Substitutions in a nanobody designed against a bacterial nucleotidyltransferase domain protein

The target was a bacterial polymerase beta nucleotidyltransferase domain-containing protein.

Target sequence: MIEKRFLKENKIDKEAKARLTEIITNYLLEREDIIFAYLHGSFMEDNGFRDIDIALFMKEPVEELKTESDLSCDLREKTGYPVEVRIINRASVAFQMAILRKGSVLLSRSEDMRTDFIEKVGRKYREYVHFRNIVMSV

Starting nanobody, numbered sequentially along the chain: EVQLVESGGGLVQPGGSLRLSCAASGFTIRDYWMSWVRQAPGKGLEWIGRILIIDLVIYNPSLKSLVTISRDNSKNTLYLQMNSLRAEDTATYYCARLSRKNMEMDYWGQGTTVTVSS

Structure prediction before any mutation:
Amino acid sequence: MIEKRFLKENKIDKEAKARLTEIITNYLLEREDIIFAYLHGSFMEDNGFRDIDIALFMKEPVEELKTESDLSCDLREKTGYPVEVRIINRASVAFQMAILRKGSVLLSRSEDMRTDFIEKVGRKYREYVHFRNIVMSV
Amino acid sequence: EVQLVESGGGLVQPGGSLRLSCAASGFTIRDYWMSWVRQAPGKGLEWIGRILIIDLVIYNPSLKSLVTISRDNSKNTLYLQMNSLRAEDTATYYCARLSRKNMEMDYWGQGTTVTVSS
């Protein structure tokens, strides 16, 4: 992906952001293998943004780099802004936790699966922090 | 048990203002797209606007200057502020939740009636 510091900062009003969010959500809903998705990053903030950040949890993710690239390109065409799609099924627990703390749900085909993911990430994140602290202590 | 209960309707004079409330229970309002819809007597449903999960709003262009949609997540309540009311704004006003699965309205309130008359 392009270095964010070289991307143009965009400022658009709330109605335009709402329409972009609707465009993104409707596009992602066409894929039944997307179980849930989050919007995150600076697009959600009142300030300007350089790209639109999307996190996906998929049923059976295959060829993740190609899928991320294809969806990012498609959404850039549909929205007119840089879009960064990330599949989070196997992302680092730190990244998964950041999405859950600061992101917003765009769509969910299964709240049971989303709830299970939230619980698993929370448990793994506490284990990660605990393990890191033990390693740093010894 | 998802429930939506609208309130704040009543009789109002032309030119007046009114704020409708939609109290939600059985779900967290911040996690869903929500809509306001109205139905004038003898007419079809008219979409007013939709508030998204990050508090961004899309309005019906013909009503945009007359209405404001907001919500208070701490009260689990959606609001519709209406200004400069006219006789043609007489209607039953409904709030609705949009399904995250397909973005169709899956739960509706019973509505609150607004009558604009001198």
């Amino acid at each position: 992906m392009i270095e964010k510091r070289f991307l143009k900062e965009n400022k658009i009003d709330k109605e335009a952001k709402a329409r972009l969010t609707e465009i993104i959500t409707n596009y992602l809903l066409e894929r039944e293998d997307i179980i849930f998705a989050y919007l995150h990053g600076s697009f959600m903030e009142d300030n300007g943004f350089r790209d639109i950040d999307i996190a996906l949890f998929m049923k059976e993710p295959v060829e993740e780099l190609k899928t991320e690239s294809d969806l990012s390109c498609d959404l850039r065409e549909k929205t007119g802004y840089p879009v960064e799609v990330r599949i989070i099924n196997r992302a680092s627990v730190a990244f998964q936790m950041a999405i859950l703390r600061k992101g917003s749900v765009l769509l969910s085909r299964s709240e049971d699966m989303r709830t299970d993911f939230i619980e698993k990430v929370g448990r793994k994140y506490r284990e990660y922090v605990h393990f890191r602290n033990i390693v740093m202590s010894v | 048990e998802v429930q939506l209960v609208e309130s704040g309707g009543g009789l109002v004079q032309p030119g007046g203002s009114l704020r409708l409330s939609c109290a939600a229970s059985g779900f967290t309002i911040r996690d869903y797209w929500m809509s306001w819809v109205r139905q004038a007597p003898g007419k079809g449903l008219e979409w007013i606007g939709r508030i998204l999960i990050i508090d961004l709003v899309i309005y019906n262009p013909s009503l945009k200057s007359l209405v404001t949609i907001s919500r208070d997540n701490s009260k689990n309540t959606l609001y519709l502020q209406m200004n400069s009311l006219r006789a043609e704004d007489t209607a039953t006003y409904y709030c609705a939740r949009l399904s995250r699965k397909n973005m169709e309205m899956d739960y509706w309130g019973q509505g609150t009636t607004v009558t604009v008359s001198s």

All structures and binding outcomes described here were computed predictions, not measurements.

The first variant carried L56T in the binder's CDR2. The starting design had no reliable placement on the target, so L56 had no contacts to assign. The L56T form was predicted to grip the target less tightly. It could not be placed reliably either, so no contact explained why the smaller, more polar threonine did worse. The starting design remained the parent.

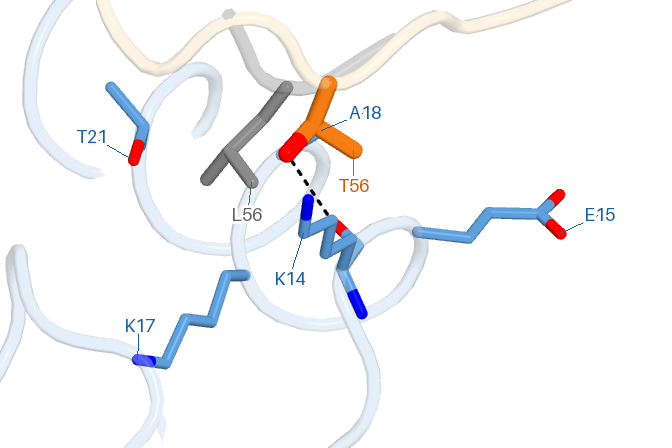
L56T, with the old side chain in gray, the new one in orange and target residues K14, E15, K17, A18 and T21 in blue. In every panel, a dashed line is a polar contact in that particular model; some don't hold up in repeat predictions, and the text doesn't count them.

L56Y put a large aromatic ring at the same position, where the leucine's partners were unknown. The computed outcome for engagement of the target was essentially no change. The binding mode stayed uncertain and the leucine was kept. Tyrosine being tolerated where threonine was not may mean that this position prefers some bulk.

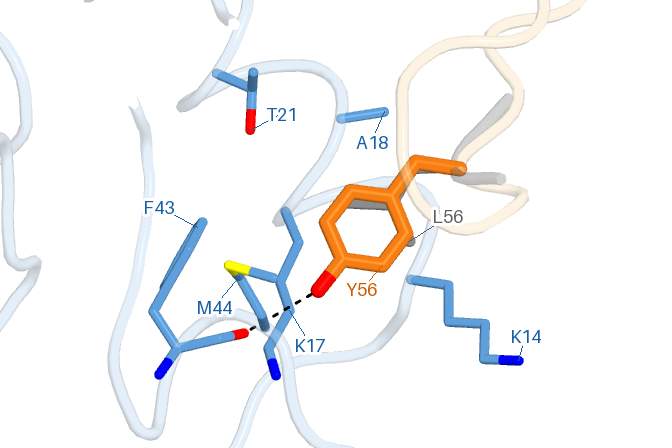
L56Y with target residues K14, K17, A18, T21, F43 and M44.

The next variant combined W33E in CDR1 with I53R and V57I in CDR2, none of which had defined contacts in the parent. Applied to the parent, the set disfavored predicted binding and was dropped. No dependable interface appeared. Replacing two hydrophobic side chains with charged ones may have removed useful packing surface, but the three effects could not be separated.

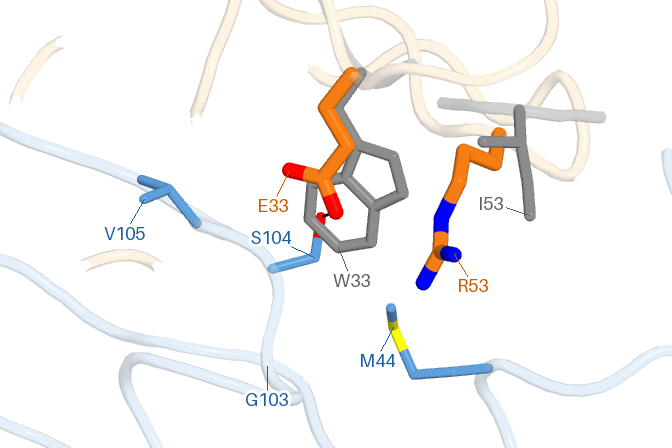
W33E and I53R, with the old binder laid onto the new pose, beside target residues M44, G103, S104 and V105.

R50D reversed the charge of a CDR2 arginine whose partners were likewise unresolved. With this substitution applied, binding was expected to go down. The variant's position on the target was too uncertain to give a structural reason, and R50 stayed.

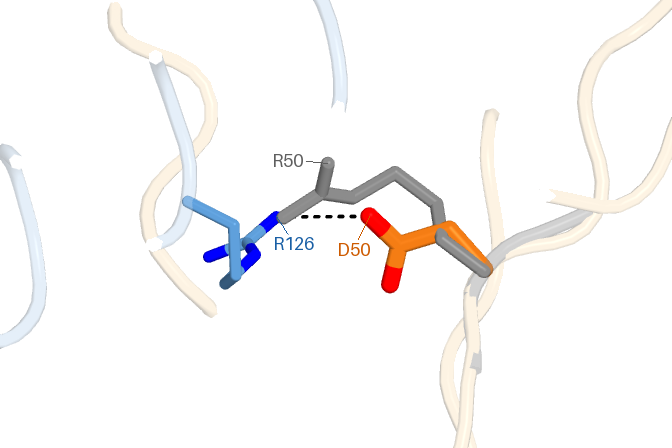
R50D, with the old binder laid onto the new pose, beside target residue R126.

I53T exchanged a CDR2 isoleucine, still without assignable contacts, for a similarly branched residue bearing a hydroxyl. Swapping it in left a weaker predicted binder, and it was discarded. Again there was no trustworthy pose, so a need for hydrophobicity at 53 was only an inference from the chemistry.

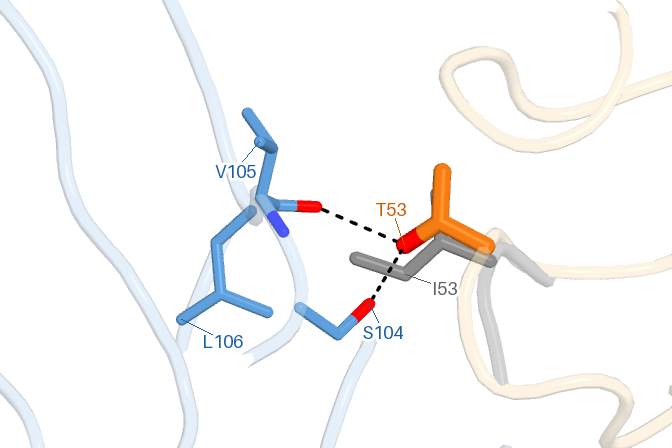
I53T with target residues S104, V105 and L106.

R100S replaced a long, positive CDR3 side chain of unknown contacts with a small polar one. The computed verdict on this variant was that it was detrimental. Its placement remained unresolved, leaving the loss unexplained, and the parent was unchanged.

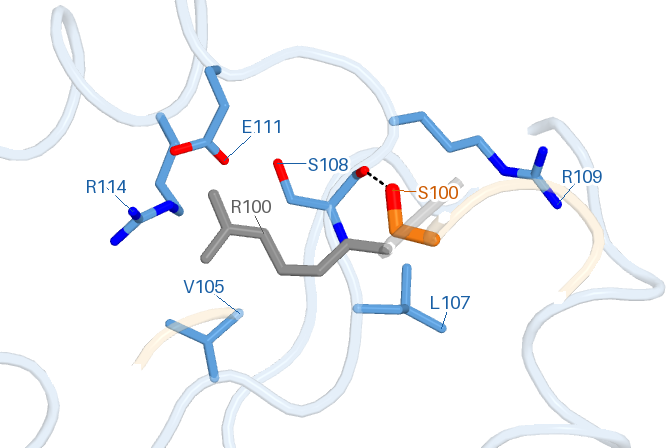
R100S with target residues V105, L107, S108, R109, E111 and R114.

M103L, also in CDR3, changed a methionine that had no established partner. The M103L form was predicted to grip the target far more tightly, and it became the parent. The nanobody now took up a well-defined position, with its L103 resting against L29 in a target helix. Both methionine and leucine are hydrophobic, but leucine is branched and has fewer rotatable bonds, so it probably fitted this surface better or gave up less freedom on binding.

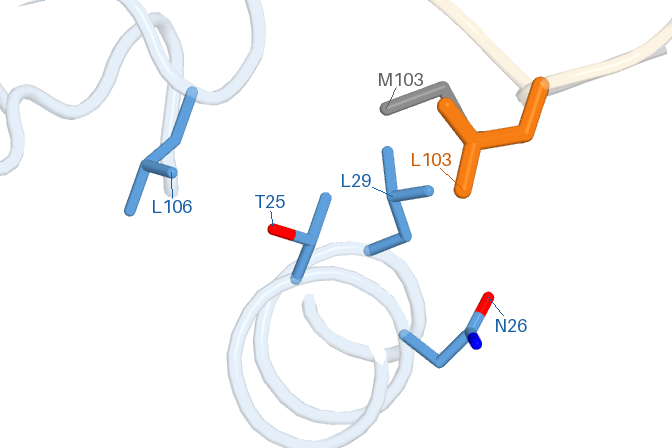
M103L with target residues T25, N26, L29 and L106.

V57I, I58L and L103G were then made together. In the parent, binder V57 only grazed target E15 and A18, I58 lay against target A18, R19 and E22, and L103 touched target L29. The predicted outcome for engagement was a large loss, and the set was rejected. The defined pose disappeared. Glycine leaves no side chain to meet target L29 and makes a loop more flexible, so L103G was a plausible cause, although the two CDR2 substitutions could have contributed.

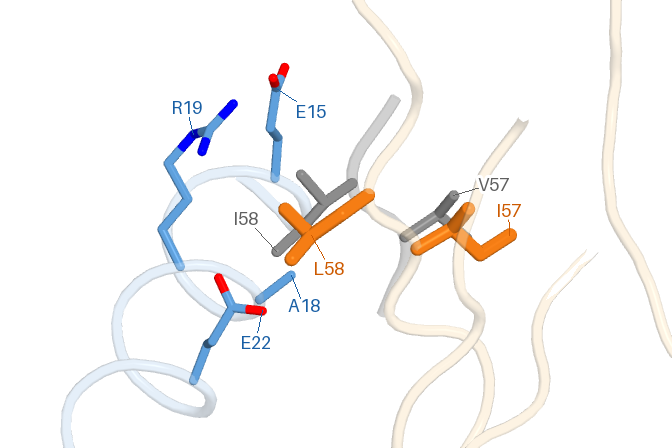
I58L and V57I with target residues E15, A18, R19 and E22.

I58S changed only the CDR2 isoleucine that lay against target A18, R19 and E22. Applied to the parent, it favored predicted binding and was carried forward alongside M103L. S58 formed a hydrogen bond to target E22, and over in CDR3 the backbone of binder K101 gained one to the backbone of target S108. A small hydroxyl group likely suited this charged stretch of helix better than a hydrocarbon did, and may have let the whole nanobody settle closer.

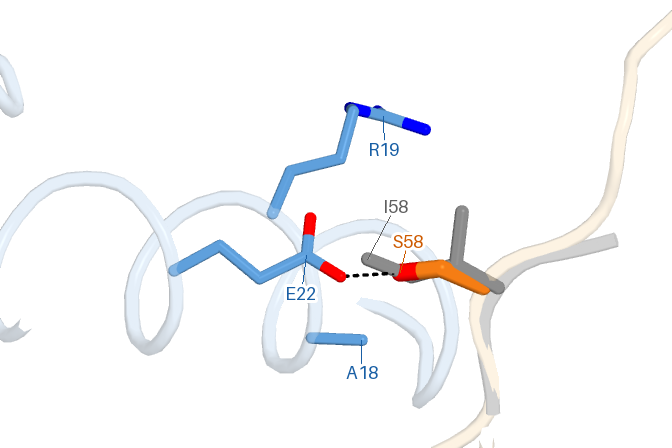
I58S with target residues A18, R19 and E22.

I53V trimmed one carbon from a side chain that contacted L39, S104 and L106 in the target's strands. With it applied, modelled binding stayed about flat. Valine kept only the contact with target S104, which suggested that the extra reach of isoleucine mattered little. Taken with I53T on the earlier parent, this pointed to nonpolar character counting for more than exact size. I53 was retained.

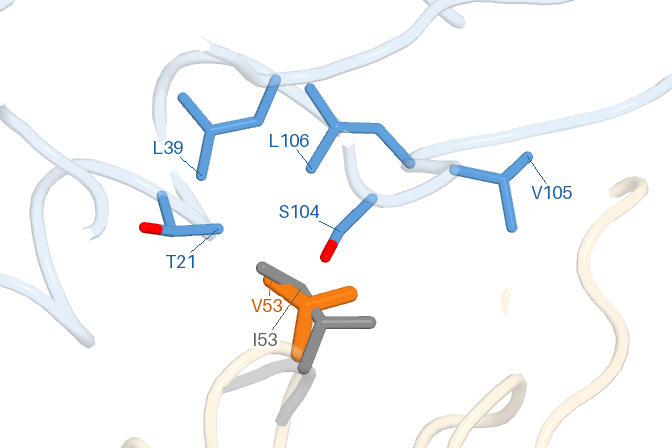
I53V with target residues T21, L39, S104, V105 and L106.

L103Q put an amide in place of the CDR3 leucine, which in this parent touched target T25 and L29. Swapping it in gave a weaker binder in the prediction, so the leucine stayed. Q103 made a hydrogen bond to the backbone of target L106 but lost the packing against the helix. Apparently the new bond did not repay the lost nonpolar contact and the cost of taking an amide out of water.

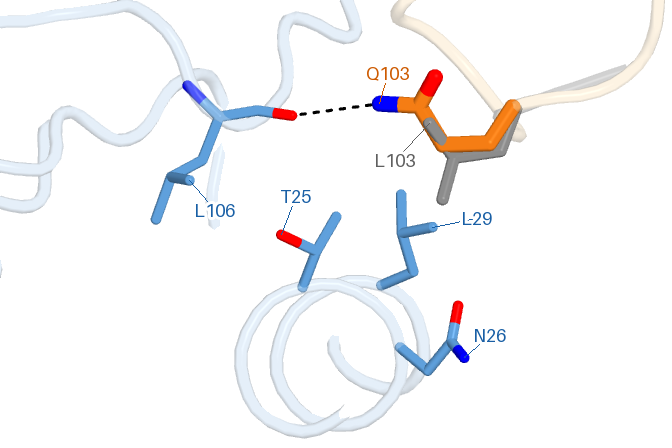
L103Q with target residues T25, N26, L29 and L106.

S58N enlarged the CDR2 residue that hydrogen-bonded to target E22. The computed verdict was strongly detrimental, and the serine was kept. N58 still bonded to E22 and also pressed against target A18 and E22. Elsewhere, however, binder I53 lost its contact with target L106, and binder K101 lost its backbone bond to target S108. The larger side chain probably shifted the nanobody. Since serine had also outperformed isoleucine, small size seemed to matter here along with the hydrogen bond.

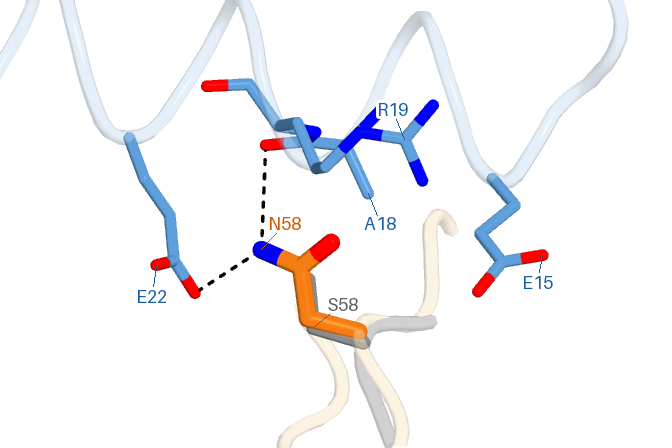
S58N with target residues E15, A18, R19 and E22.

R100L, K101A and N102T changed three consecutive CDR3 residues. Binder R100 had touched target V105 and L107 and formed a salt bridge with E111, but it also sat near the like charge of target R114. Binder K101 leaned on target R109, both R100 and K101 made backbone hydrogen bonds to the backbone of target S108, and N102 just brushed target L29. The triply substituted form was predicted to grip the target much more tightly, and it became the parent.

L100 packed against target L107 and S108, the backbone bonds from 100 and 101 survived, and T102 still only skimmed target L29. Binder D31 in CDR1 gained contact with target V105 and a salt bridge to R114, while binder L52 gained contact with target E22. Removing positive charge near the target's arginines may have eased repulsion and let R114 pair with D31. R100S had also removed a charge and done worse, albeit in the starting design, so leucine's packing may have mattered too. No variant isolated any of the three substitutions.

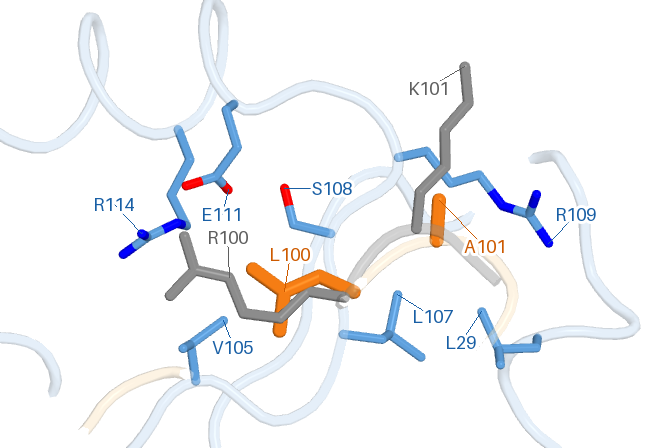
R100L and K101A with target residues L29, V105, L107, S108, R109, E111 and R114.

A101S added a hydroxyl to the alanine whose backbone bonded to target S108. The outcome for predicted engagement was no appreciable change. S101 touched target R109 and no longer showed the backbone bond, so the two effects may have offset each other, or neither counted for much. The alanine stayed.

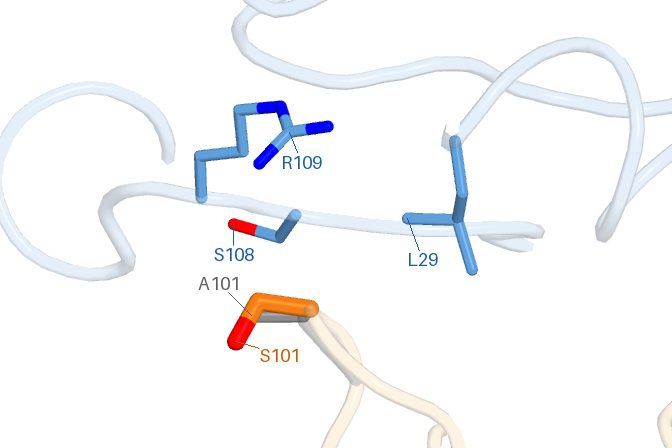
A101S with target residues L29, S108 and R109.

T102L placed a larger hydrophobic side chain where the threonine had made only glancing contact with target L29. Applied to the parent, it strongly disfavored modelled binding and was not kept. L102 found no consistent partner on the target. Losing so slight a contact did not explain so large a drop; possibly a compact polar residue such as threonine or asparagine better supported the shape of the loop.

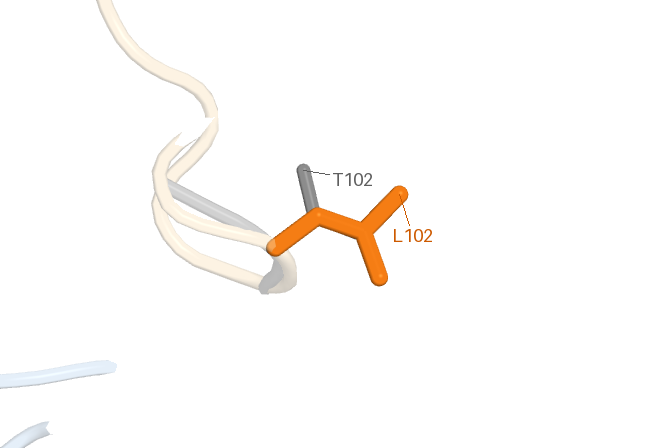
T102L, with no target residue near enough to be drawn.

The best design overall carried I58S, R100L, K101A, N102T and M103L. It had a confidently modelled interface and was predicted to bind far better than the starting nanobody.

Final sequence: EVQLVESGGGLVQPGGSLRLSCAASGFTIRDYWMSWVRQAPGKGLEWIGRILIIDLVSYNPSLKSLVTISRDNSKNTLYLQMNSLRAEDTATYYCARLSLATLEMDYWGQGTTVTVSS

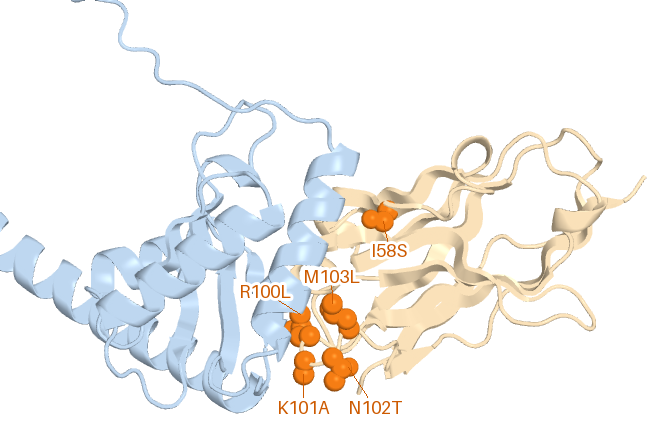
The whole final complex, with the target in pale blue, the binder in pale orange and the side chains that differ from the start as orange spheres.

Taken together, the predictions favored a binder that covered both the target helix running from K14 to L29 and the strand from S104 to S108. In CDR3 they favored leucine at 103 against target T25 and L29. They also favored an uncharged stretch from 100 to 102, with leucine at 100 packing on the strand and bonding to its backbone, alanine or serine at 101, and threonine at 102. In CDR2 they favored a small hydrogen-bond donor at 58 facing target E22, and isoleucine or valine at 53.

The rest of the modelled interface came from original residues, most of them never varied alone. Binder W33, L52 and L56 supplied hydrophobic bulk along the helix, and I54 met target M44. Binder D31, R50 and framework K64 formed salt bridges with target R114, E22 and E15, respectively.

The predictions argued against asparagine or isoleucine at 58, methionine or glutamine at 103, and leucine at 102. The evidence against glycine at 103 and positive charge at 100 and 101 came only from combined substitutions, and that against threonine at 53 or 56, aspartate at 50 and serine at 100 came from designs with no settled pose. A hydrogen bond to this target was not enough to make a residue favorable when it came at the expense of packing or of contacts elsewhere.